Engineer: What is the starting design, and how does it sit on its target?

Analyst: The target is a bacterial helix-turn-helix domain-containing protein and the binder is a nanobody, for which the predictions find no reliable placement. All structures and binding outcomes here are computed, not measured.

Engineer: The target sequence is: MNMKISQDMKRKFALVNALSKTEKPSLQDLHKATNIPESTIKRQLAALRDEFGMNILFVRESTGERGATGYYMLTDWGILDRSSFLNRYGKL

The starting nanobody is: QLQLVESGGGLVQAGGSMRLSCAASGSISNYVMGWHRQAPGKQRELVAAIHRDATSYDDSVKGRFTISRDNTKNTVYLQMNSLKVEDTAVYYCARNGNYDGDYDYWGQGTQVTVSS

In silico complex, binder last:
């Protein structure tokens, strides 16, 4: 595959793929799908918000006092077009 | 600080419908709003969530429940159709902080009882 993007951008785009492909992805689900460490995932999600204007929200599923129980929801693709992105990068 | 007050609960026969309301004392427009429920002896679980036009539902309620919001009234709704005895629970409205680690606000709950 001739991918002309940086390794950092490949990581970011792998997360976007995981967010779009996985129903209700938890932090652990994103880790399993991308092999990116969980702390790095949180920083990369923040970067996607800042750099691409993506709206990536955390929805709490269980109301226990555990702050990490829940899933991520991509509600605005920012400057990225969903169908164009998936056509070009959907296999990352 | 932010207060959420649920209403509309009560007793309903299986197969029936009920609409819950959640009135917020402040803005909800840029937050994830959710309905959770807790049946006796079980953990509180997310039923439906909404942010702007994006919605998410628990599999057990898809096609039967609809979450909606009216930002001018700072109110979130849960329309519950084709109710089952298994839907019996206390239903709680929540305004989630948008990111993990953020603060969440909860209502006091409203009882929904579905009789067979």
């Amino acid at each position: 595959m001739n991918m002309k993007i940086s390794q950092d951008m490949k990581r970011k785009f792998a997360l976007v793929n995981a967010l779009s492909k996985t129903e209700k992805p938890s932090l652990q689900d994103l880790h399993k799908a991308t092999n990116i460490p969980e702390s790095t995932i949180k920083r990369q999600l923040a970067a996607l918000r800042d750099e691409f204007g993506m709206n990536i929200l955390f929805v709490r599923e269980s109301t226990g006092e555990r702050g990490a129980t829940g899933y991520y929801m991509l509600t605005d693709w920012g400057i990225l077009d969903r169908s164009s992105f998936l056509n070009r990068y959907g296999k990352l | 600080q932010l207060q959420l007050v649920e209403s509309g609960g009560g007793l309903v026969q299986a197969g029936g419908s009920m609409r819950l309301s959640c009135a917020a004392s402040g803005s909800i427009s840029n937050y994830v709003m959710g309905w959770h429920r807790q049946a006796p002896g079980k953990q509180r679980e997310l039923v439906a969530a909404i942010h702007r036009d994006a919605t998410s539902y628990d599999d057990s309620v898809k096609g039967r429940f609809t979450i909606s919001r009216d930002n001018t009234k700072n109110t979130v709704y849960l329309q519950m159709n084709s109710l089952k005895v298994e839907d019996t629970a206390v239903y709680y409205c929540a305004r989630n902080g948008n990111y993990d680690g953020d603060y969440d606000y909860w209502g006091q709950g409203t009882q929904v009882t579905v009789s067979s």

Numbering runs sequentially along each chain, not by an antibody scheme. What happens with the binder swaps A54T in CDR2 and Y99W in CDR3?

Analyst: Predicted binding is stronger, and this mutant becomes the baseline, the design that further swaps are made on and compared with. The binder now has a defined position, with T54 against target M73 and T75, and W99 against target L57. Both side chains offer more surface to bury, but their contributions are not separated here.

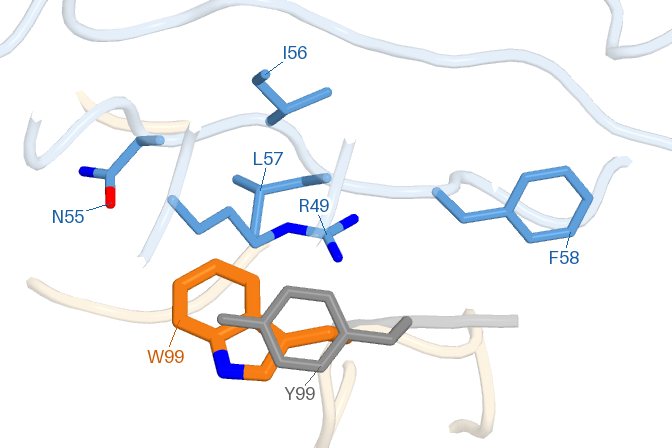
Y99W near target R49, N55, I56, L57 and F58, with the old side chain gray, the new one orange and target residues blue. In every panel, a dashed line is a polar contact in that particular model; the text follows the consensus of the predictions, so the two can differ.

Engineer: What about reversing one of them with W99Y?

Analyst: Computed binding is about level, so the baseline keeps W99. Tyrosine lies against target R49 instead of L57 and makes a backbone hydrogen bond to target R60. Binder N96 also bonds to the R60 backbone, while binder N98 meets target L57 and pairs backbones with F58. Since either ring serves, A54T appears to account for the earlier gain.

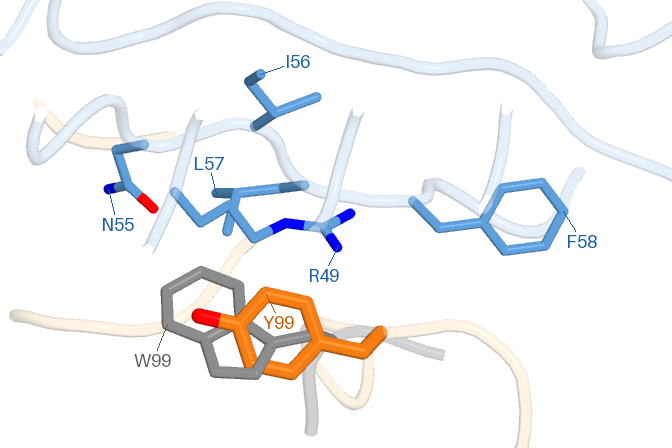
W99Y beside target R49, N55, I56, L57 and F58.

Engineer: How does D102Y in CDR3 fare?

Analyst: It scores below the baseline. Binder D102 forms a salt bridge with target R60, and with tyrosine there the placement becomes uncertain. Losing a negative charge beside that arginine is a plausible cause.

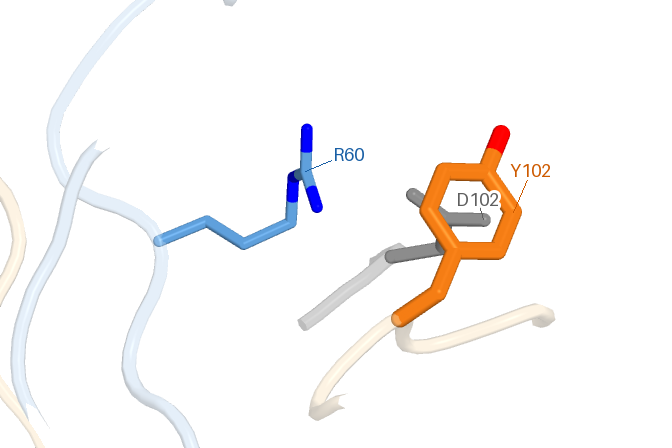
D102Y beside target R60.

Engineer: And S56F and Y57D in CDR2, with G101I and Y103E in CDR3?

Analyst: Predicted binding is far weaker, with no dependable pose. In the baseline, binder S56 rests against target K24 and Y71 and hydrogen bonds to Y71, while binder Y57 makes a backbone hydrogen bond to K24. G101 and Y103 only graze the target strand from F58 to R60. Phenylalanine cannot replace the serine's hydroxyl bond, but any of the four swaps could contribute.

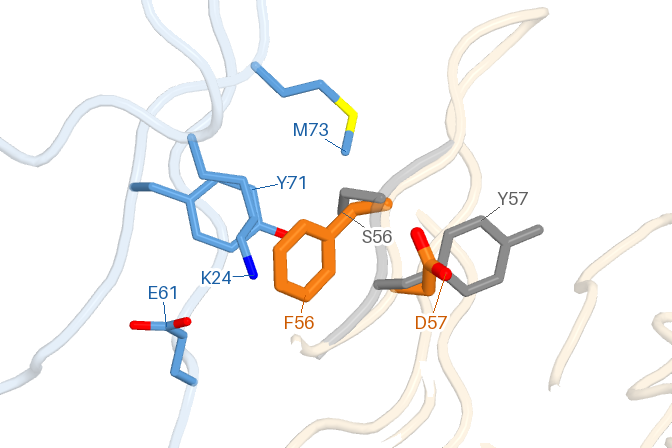
S56F and Y57D laid onto the baseline pose, with target K24, E61, Y71 and M73.

Engineer: What do H51P and D58N in CDR2 do alongside D100M and Y103F in CDR3?

Analyst: Computed binding goes down sharply. Binder H51 normally sits against target L57 and T75 and hydrogen bonds to T75, whereas the other three make only glancing contact. The mutant has no clear placement. Proline may distort the CDR2 backbone, though that swap is not isolated.

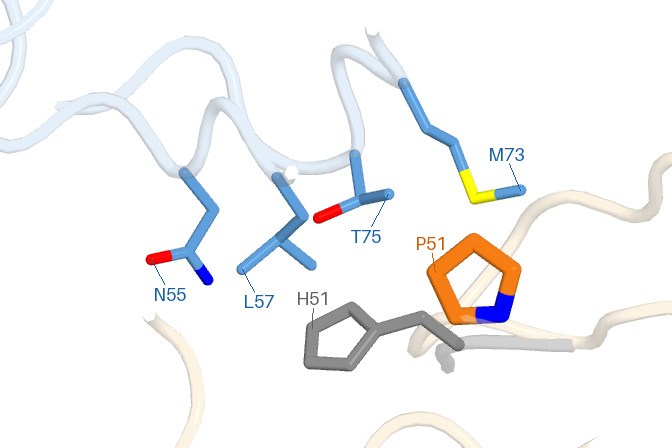
H51P laid onto the baseline pose, with target N55, L57, M73 and T75.

Engineer: What about R52L in CDR2?

Analyst: It scores about even with the baseline and is not kept. Binder R52 gives up a salt bridge to target D76, and leucine merely brushes target N55, T75 and D76. Meanwhile, binder D59 gains a salt bridge to target K24, and Y103 a hydrogen bond to the backbone of target R60. These may compensate, or the original bridge may matter little.

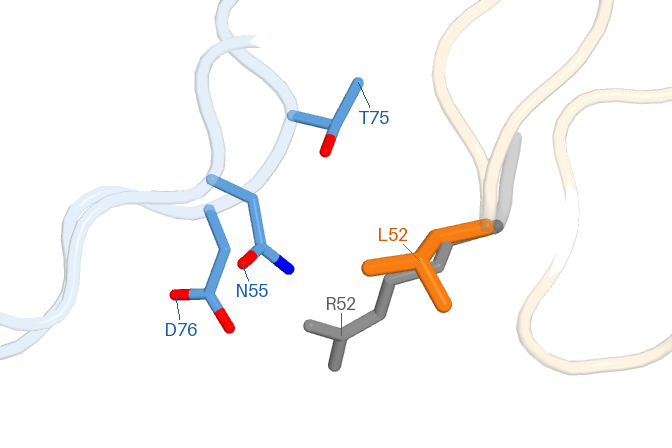
R52L beside target N55, T75 and D76.

Engineer: And D100F in CDR3?

Analyst: Predicted binding is weaker. Binder D100 only skims target F58 and R60, yet with phenylalanine the binder cannot be reliably placed. Such light contacts do not explain the drop.

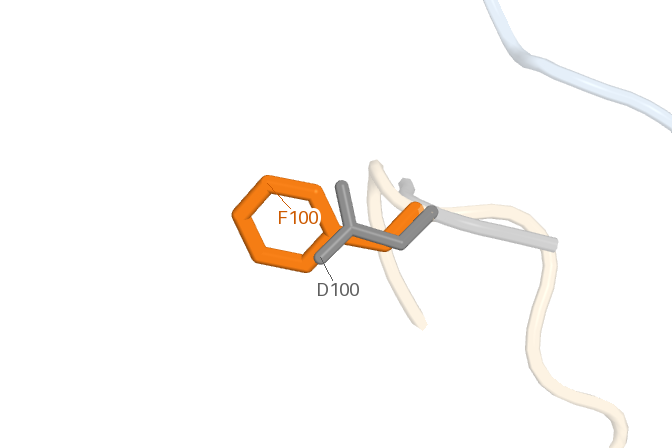
D100F, with no target residue close enough to be drawn.

Engineer: What does its neighbor do with G101E?

Analyst: That mutant scores far below the baseline. Binder G101 scarcely meets target F58 and R60, and glutamate leaves the pose unresolved despite the nearby positive charge. The loop may need glycine's small size or its unusual range of backbone angles.

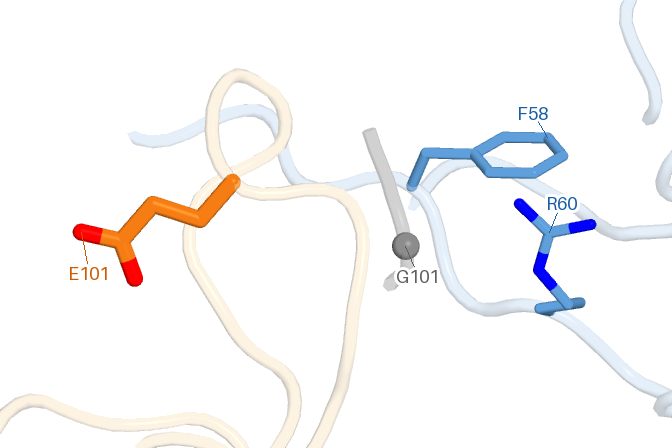
G101E laid onto the baseline pose, with target F58 and R60.

Engineer: How about N96Y with G101S, both in CDR3?

Analyst: Computed binding goes down a long way. Both original residues lightly touch target F58, with G101 also near target R60, and no convincing pose remains. A bulky ring at binder position 96 could crowd the loop, but the loss of glycine could also be responsible.

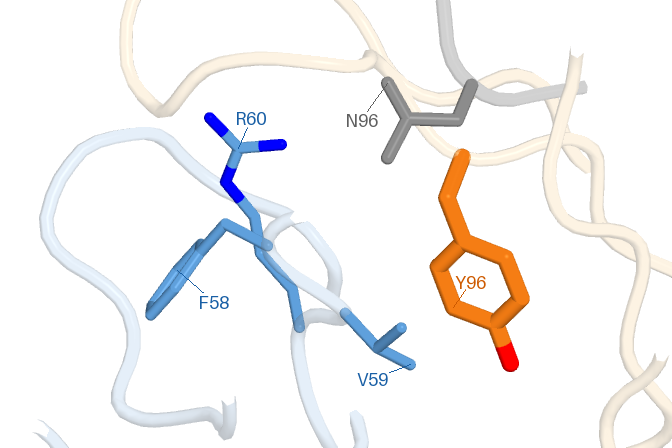
N96Y beside target F58, V59 and R60.

Engineer: And W99F with G101I?

Analyst: Predicted binding is much weaker. The baseline has W99 against target L57, while this mutant has no settled position. Since binder position 99 tolerates tyrosine, a similar ring, I suspect the branched isoleucine replacing glycine.

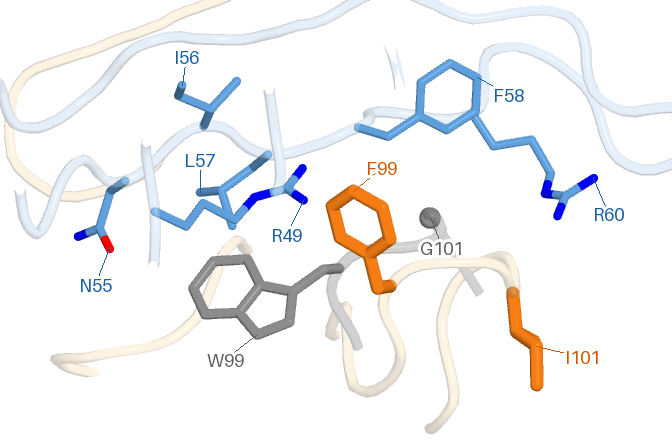
W99F and G101I laid onto the baseline pose, with target R49, N55 to F58, and R60.

Engineer: What happens when H51N accompanies W99Y?

Analyst: The pair scores far below the baseline, and its placement is uncertain. W99Y alone is neutral, which points to H51N or the combination. Asparagine can hydrogen bond, but may not fill the space that the histidine ring occupies against target L57 and T75.

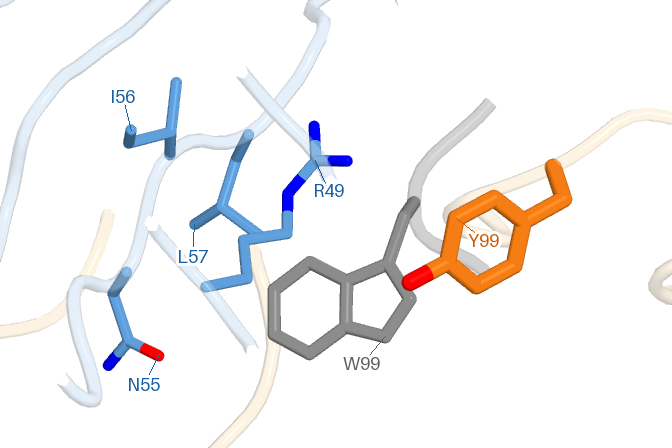
W99Y laid onto the baseline pose, with target R49, N55, I56 and L57.

Engineer: What about G101R and Y103V in CDR3?

Analyst: Computed binding goes down steeply, leaving no trustworthy pose. Binder G101 lies at the edge of target F58 and R60, and Y103 at the edge of target V59 and R60. Arginine adds bulk where glycine may be needed, while valine removes an aromatic ring, and either could hurt.

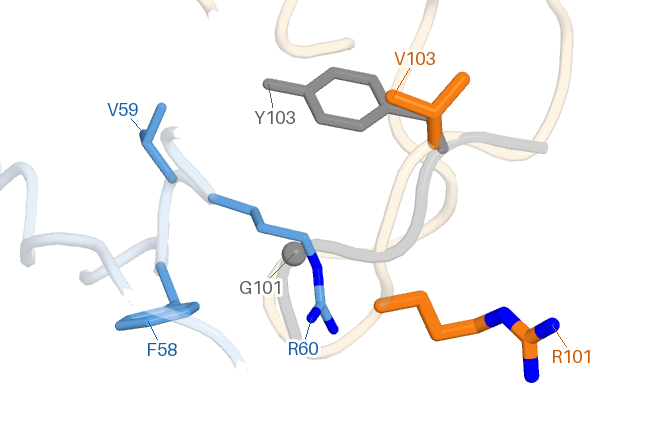
G101R and Y103V laid onto the baseline pose, with target F58, V59 and R60.

Engineer: And G101S alone?

Analyst: Predicted binding is weaker, though by less than with G101E. Even this small side chain near target F58 and R60 leaves the placement in doubt, consistent with a loop shape that depends on glycine. The milder loss also suggests that N96Y adds harm in the earlier pair.

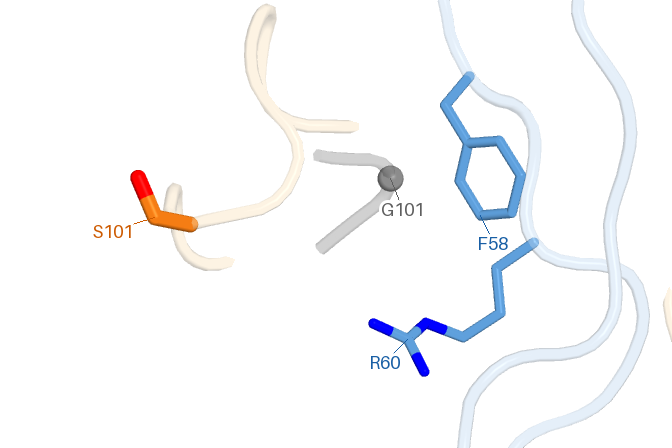
G101S laid onto the baseline pose, with target F58 and R60.

Engineer: How do V32I in CDR1, A49V in CDR2, and N96Q and W99Y in CDR3 fare together?

Analyst: Computed binding goes up, and all four enter the baseline. Binder I32 keeps valine's contact with target L57 and also reaches V59. Binder V49 rests on that same V59, which alanine only grazes. Where N96 just brushes target F58, the longer Q96 hydrogen bonds to the backbone of target R60. The ring at binder position 99 moves from target L57 to R49 and I56.

Elsewhere, binder N98 meets target L57 and pairs backbones with F58, and D100 forms a salt bridge with target K42. Binder H51 loses its contacts with target T75, and binder L46 leaves target Y71. A closer fit along the target strand probably helps, but no single swap can take the credit.

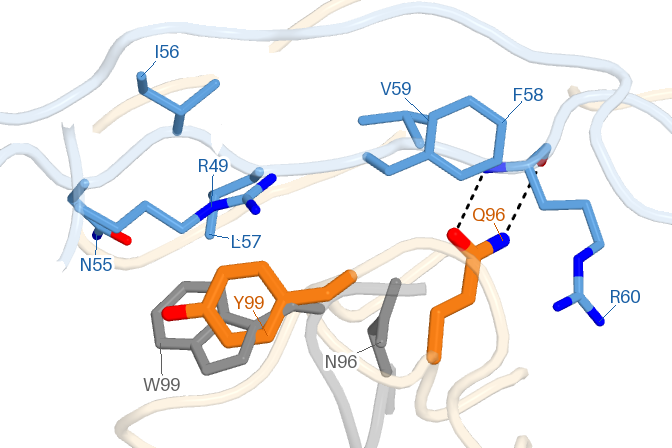
W99Y and N96Q beside target R49 and the strand from N55 to R60.

Engineer: From there, what do D58E in CDR2 and D100L in CDR3 do?

Analyst: The mutant scores far below the new baseline. Binder position 58 hardly touches target K24 either way. L100 loses aspartate's bridge to target K42 and its contact with target F58, and only skims R60. The pose shifts, separating binder N98 from target L57 and F58 and breaking binder D104's salt bridge with target R60. That wider disturbance of CDR3 may explain the loss.

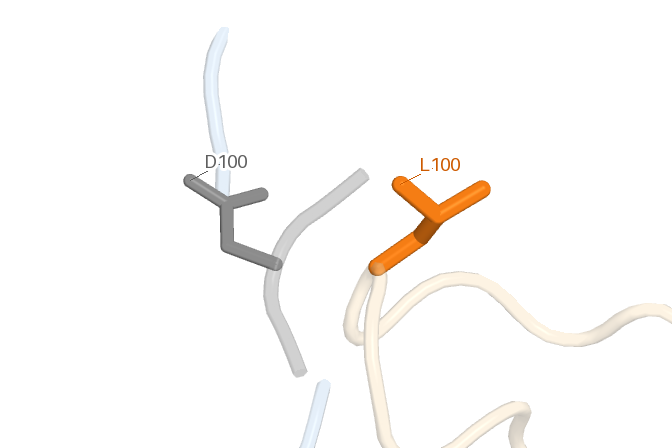
D100L with the old binder laid onto the new pose and no target residue close enough to be drawn.

Engineer: What about D102A?

Analyst: Predicted binding is weaker. In this baseline D102 only brushes target R60, and A102 actually makes a backbone hydrogen bond to it, so the contacts do not explain the result. As with D102Y, removing negative charge near the arginine may matter.

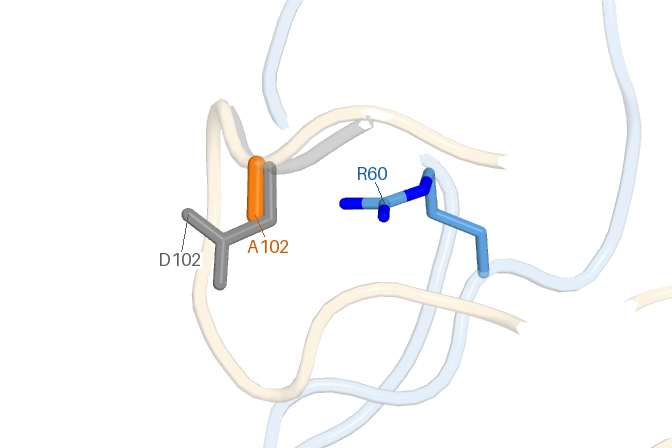
D102A beside target R60.

Engineer: And N98L in CDR3?

Analyst: Predicted binding is far stronger, making this the baseline. Like asparagine, leucine lies against target L57 and pairs backbones with F58. Binder S56 gains packing against target Y71 and M73, and Q96 adds a hydrogen bond to the backbone of target F58, although D100 loses its contacts with target K42 and F58. Leucine probably suits the nonpolar L57 better, avoiding the cost of burying a polar amide.

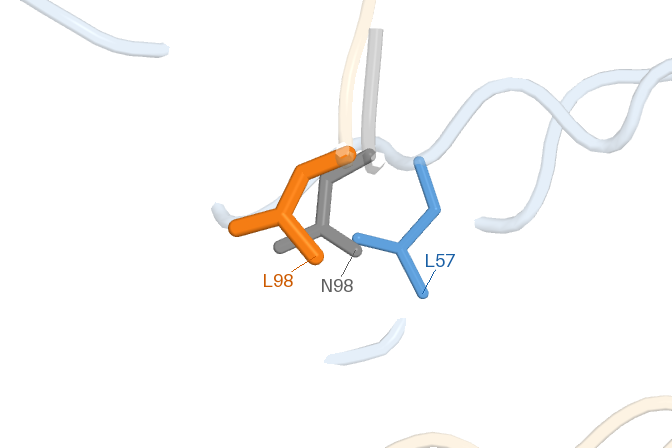
N98L beside target L57.

Engineer: What happens with I32V, V49I, S56F and Y99T, spread across the three CDRs?

Analyst: Computed binding goes down heavily, and no clear pose emerges. In the baseline, binder I32 and V49 cover target L57 and V59, and binder S56 hydrogen bonds to target Y71. Y99 lies across target R49, I56 and L57 and bonds to N55. Threonine probably cannot span that surface, and phenylalanine may crowd Y71, but the effects cannot be separated.

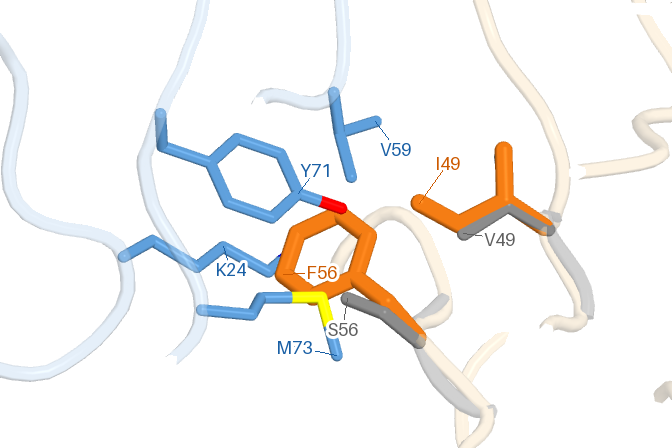
S56F and V49I laid onto the baseline pose, with target K24, V59, Y71 and M73.

Engineer: And Q96E in CDR3?

Analyst: It scores far below the baseline, with no reliable placement. Binder Q96 hydrogen bonds to the backbone of target F58 and R60. Glutamate has nearly the same shape but lacks the amide's hydrogen bond donor, so it likely fails to satisfy that backbone while burying a charge.

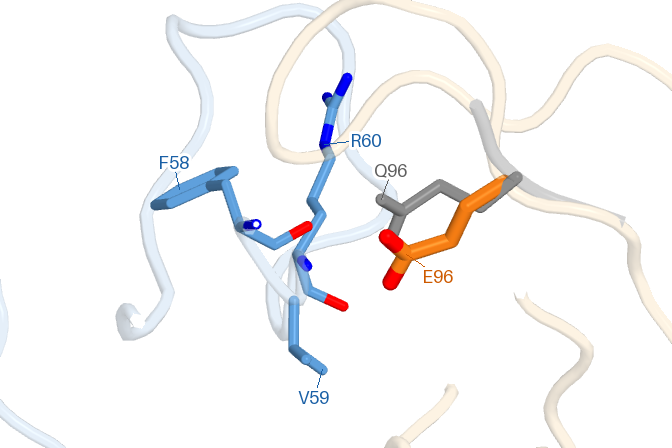
Q96E laid onto the baseline pose, with target F58, V59 and R60.

Engineer: Which design is best overall?

Analyst: The one carrying V32I, A49V, A54T, N96Q and N98L, with Y99 as at the start. It scores far above the starting design, and its interface is predicted with moderate confidence.

Its sequence is: QLQLVESGGGLVQAGGSMRLSCAASGSISNYIMGWHRQAPGKQRELVAVIHRDTTSYDDSVKGRFTISRDNTKNTVYLQMNSLKVEDTAVYYCARQGLYDGDYDYWGQGTQVTVSS

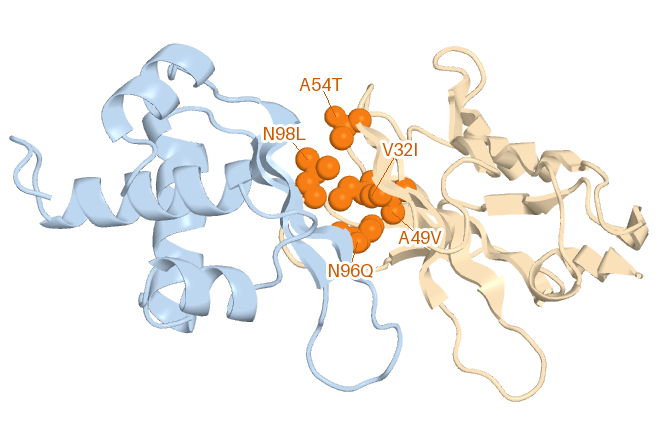
The whole final complex, with the target pale blue, the binder pale orange and side chains that differ from the start as orange spheres.

Engineer: What does this target want from a binder?

Analyst: The predictions favor covering its strand's nonpolar side chains while hydrogen bonding to the backbone. Binder I32, H51, L98 and an aromatic Y99 surround target L57, and binder V49 covers target V59. The neutral amide of Q96 bonds to the backbone of target F58 and R60, and L98 pairs backbones with F58. In CDR2, small hydroxyl side chains fit, with T54 against target M73 and T75 and S56 bonding to target Y71. Framework D59 and K62 form salt bridges with target K24 and E23, though each also lies near a like charge and neither is tested.

The clearest support is for leucine at binder position 98, glutamine over glutamate at 96, threonine at 54 and glycine at 101. The predictions also favor keeping H51, D100 and D102, and avoiding an acid at 96, a side chain at 101 or a large nonpolar residue at 100.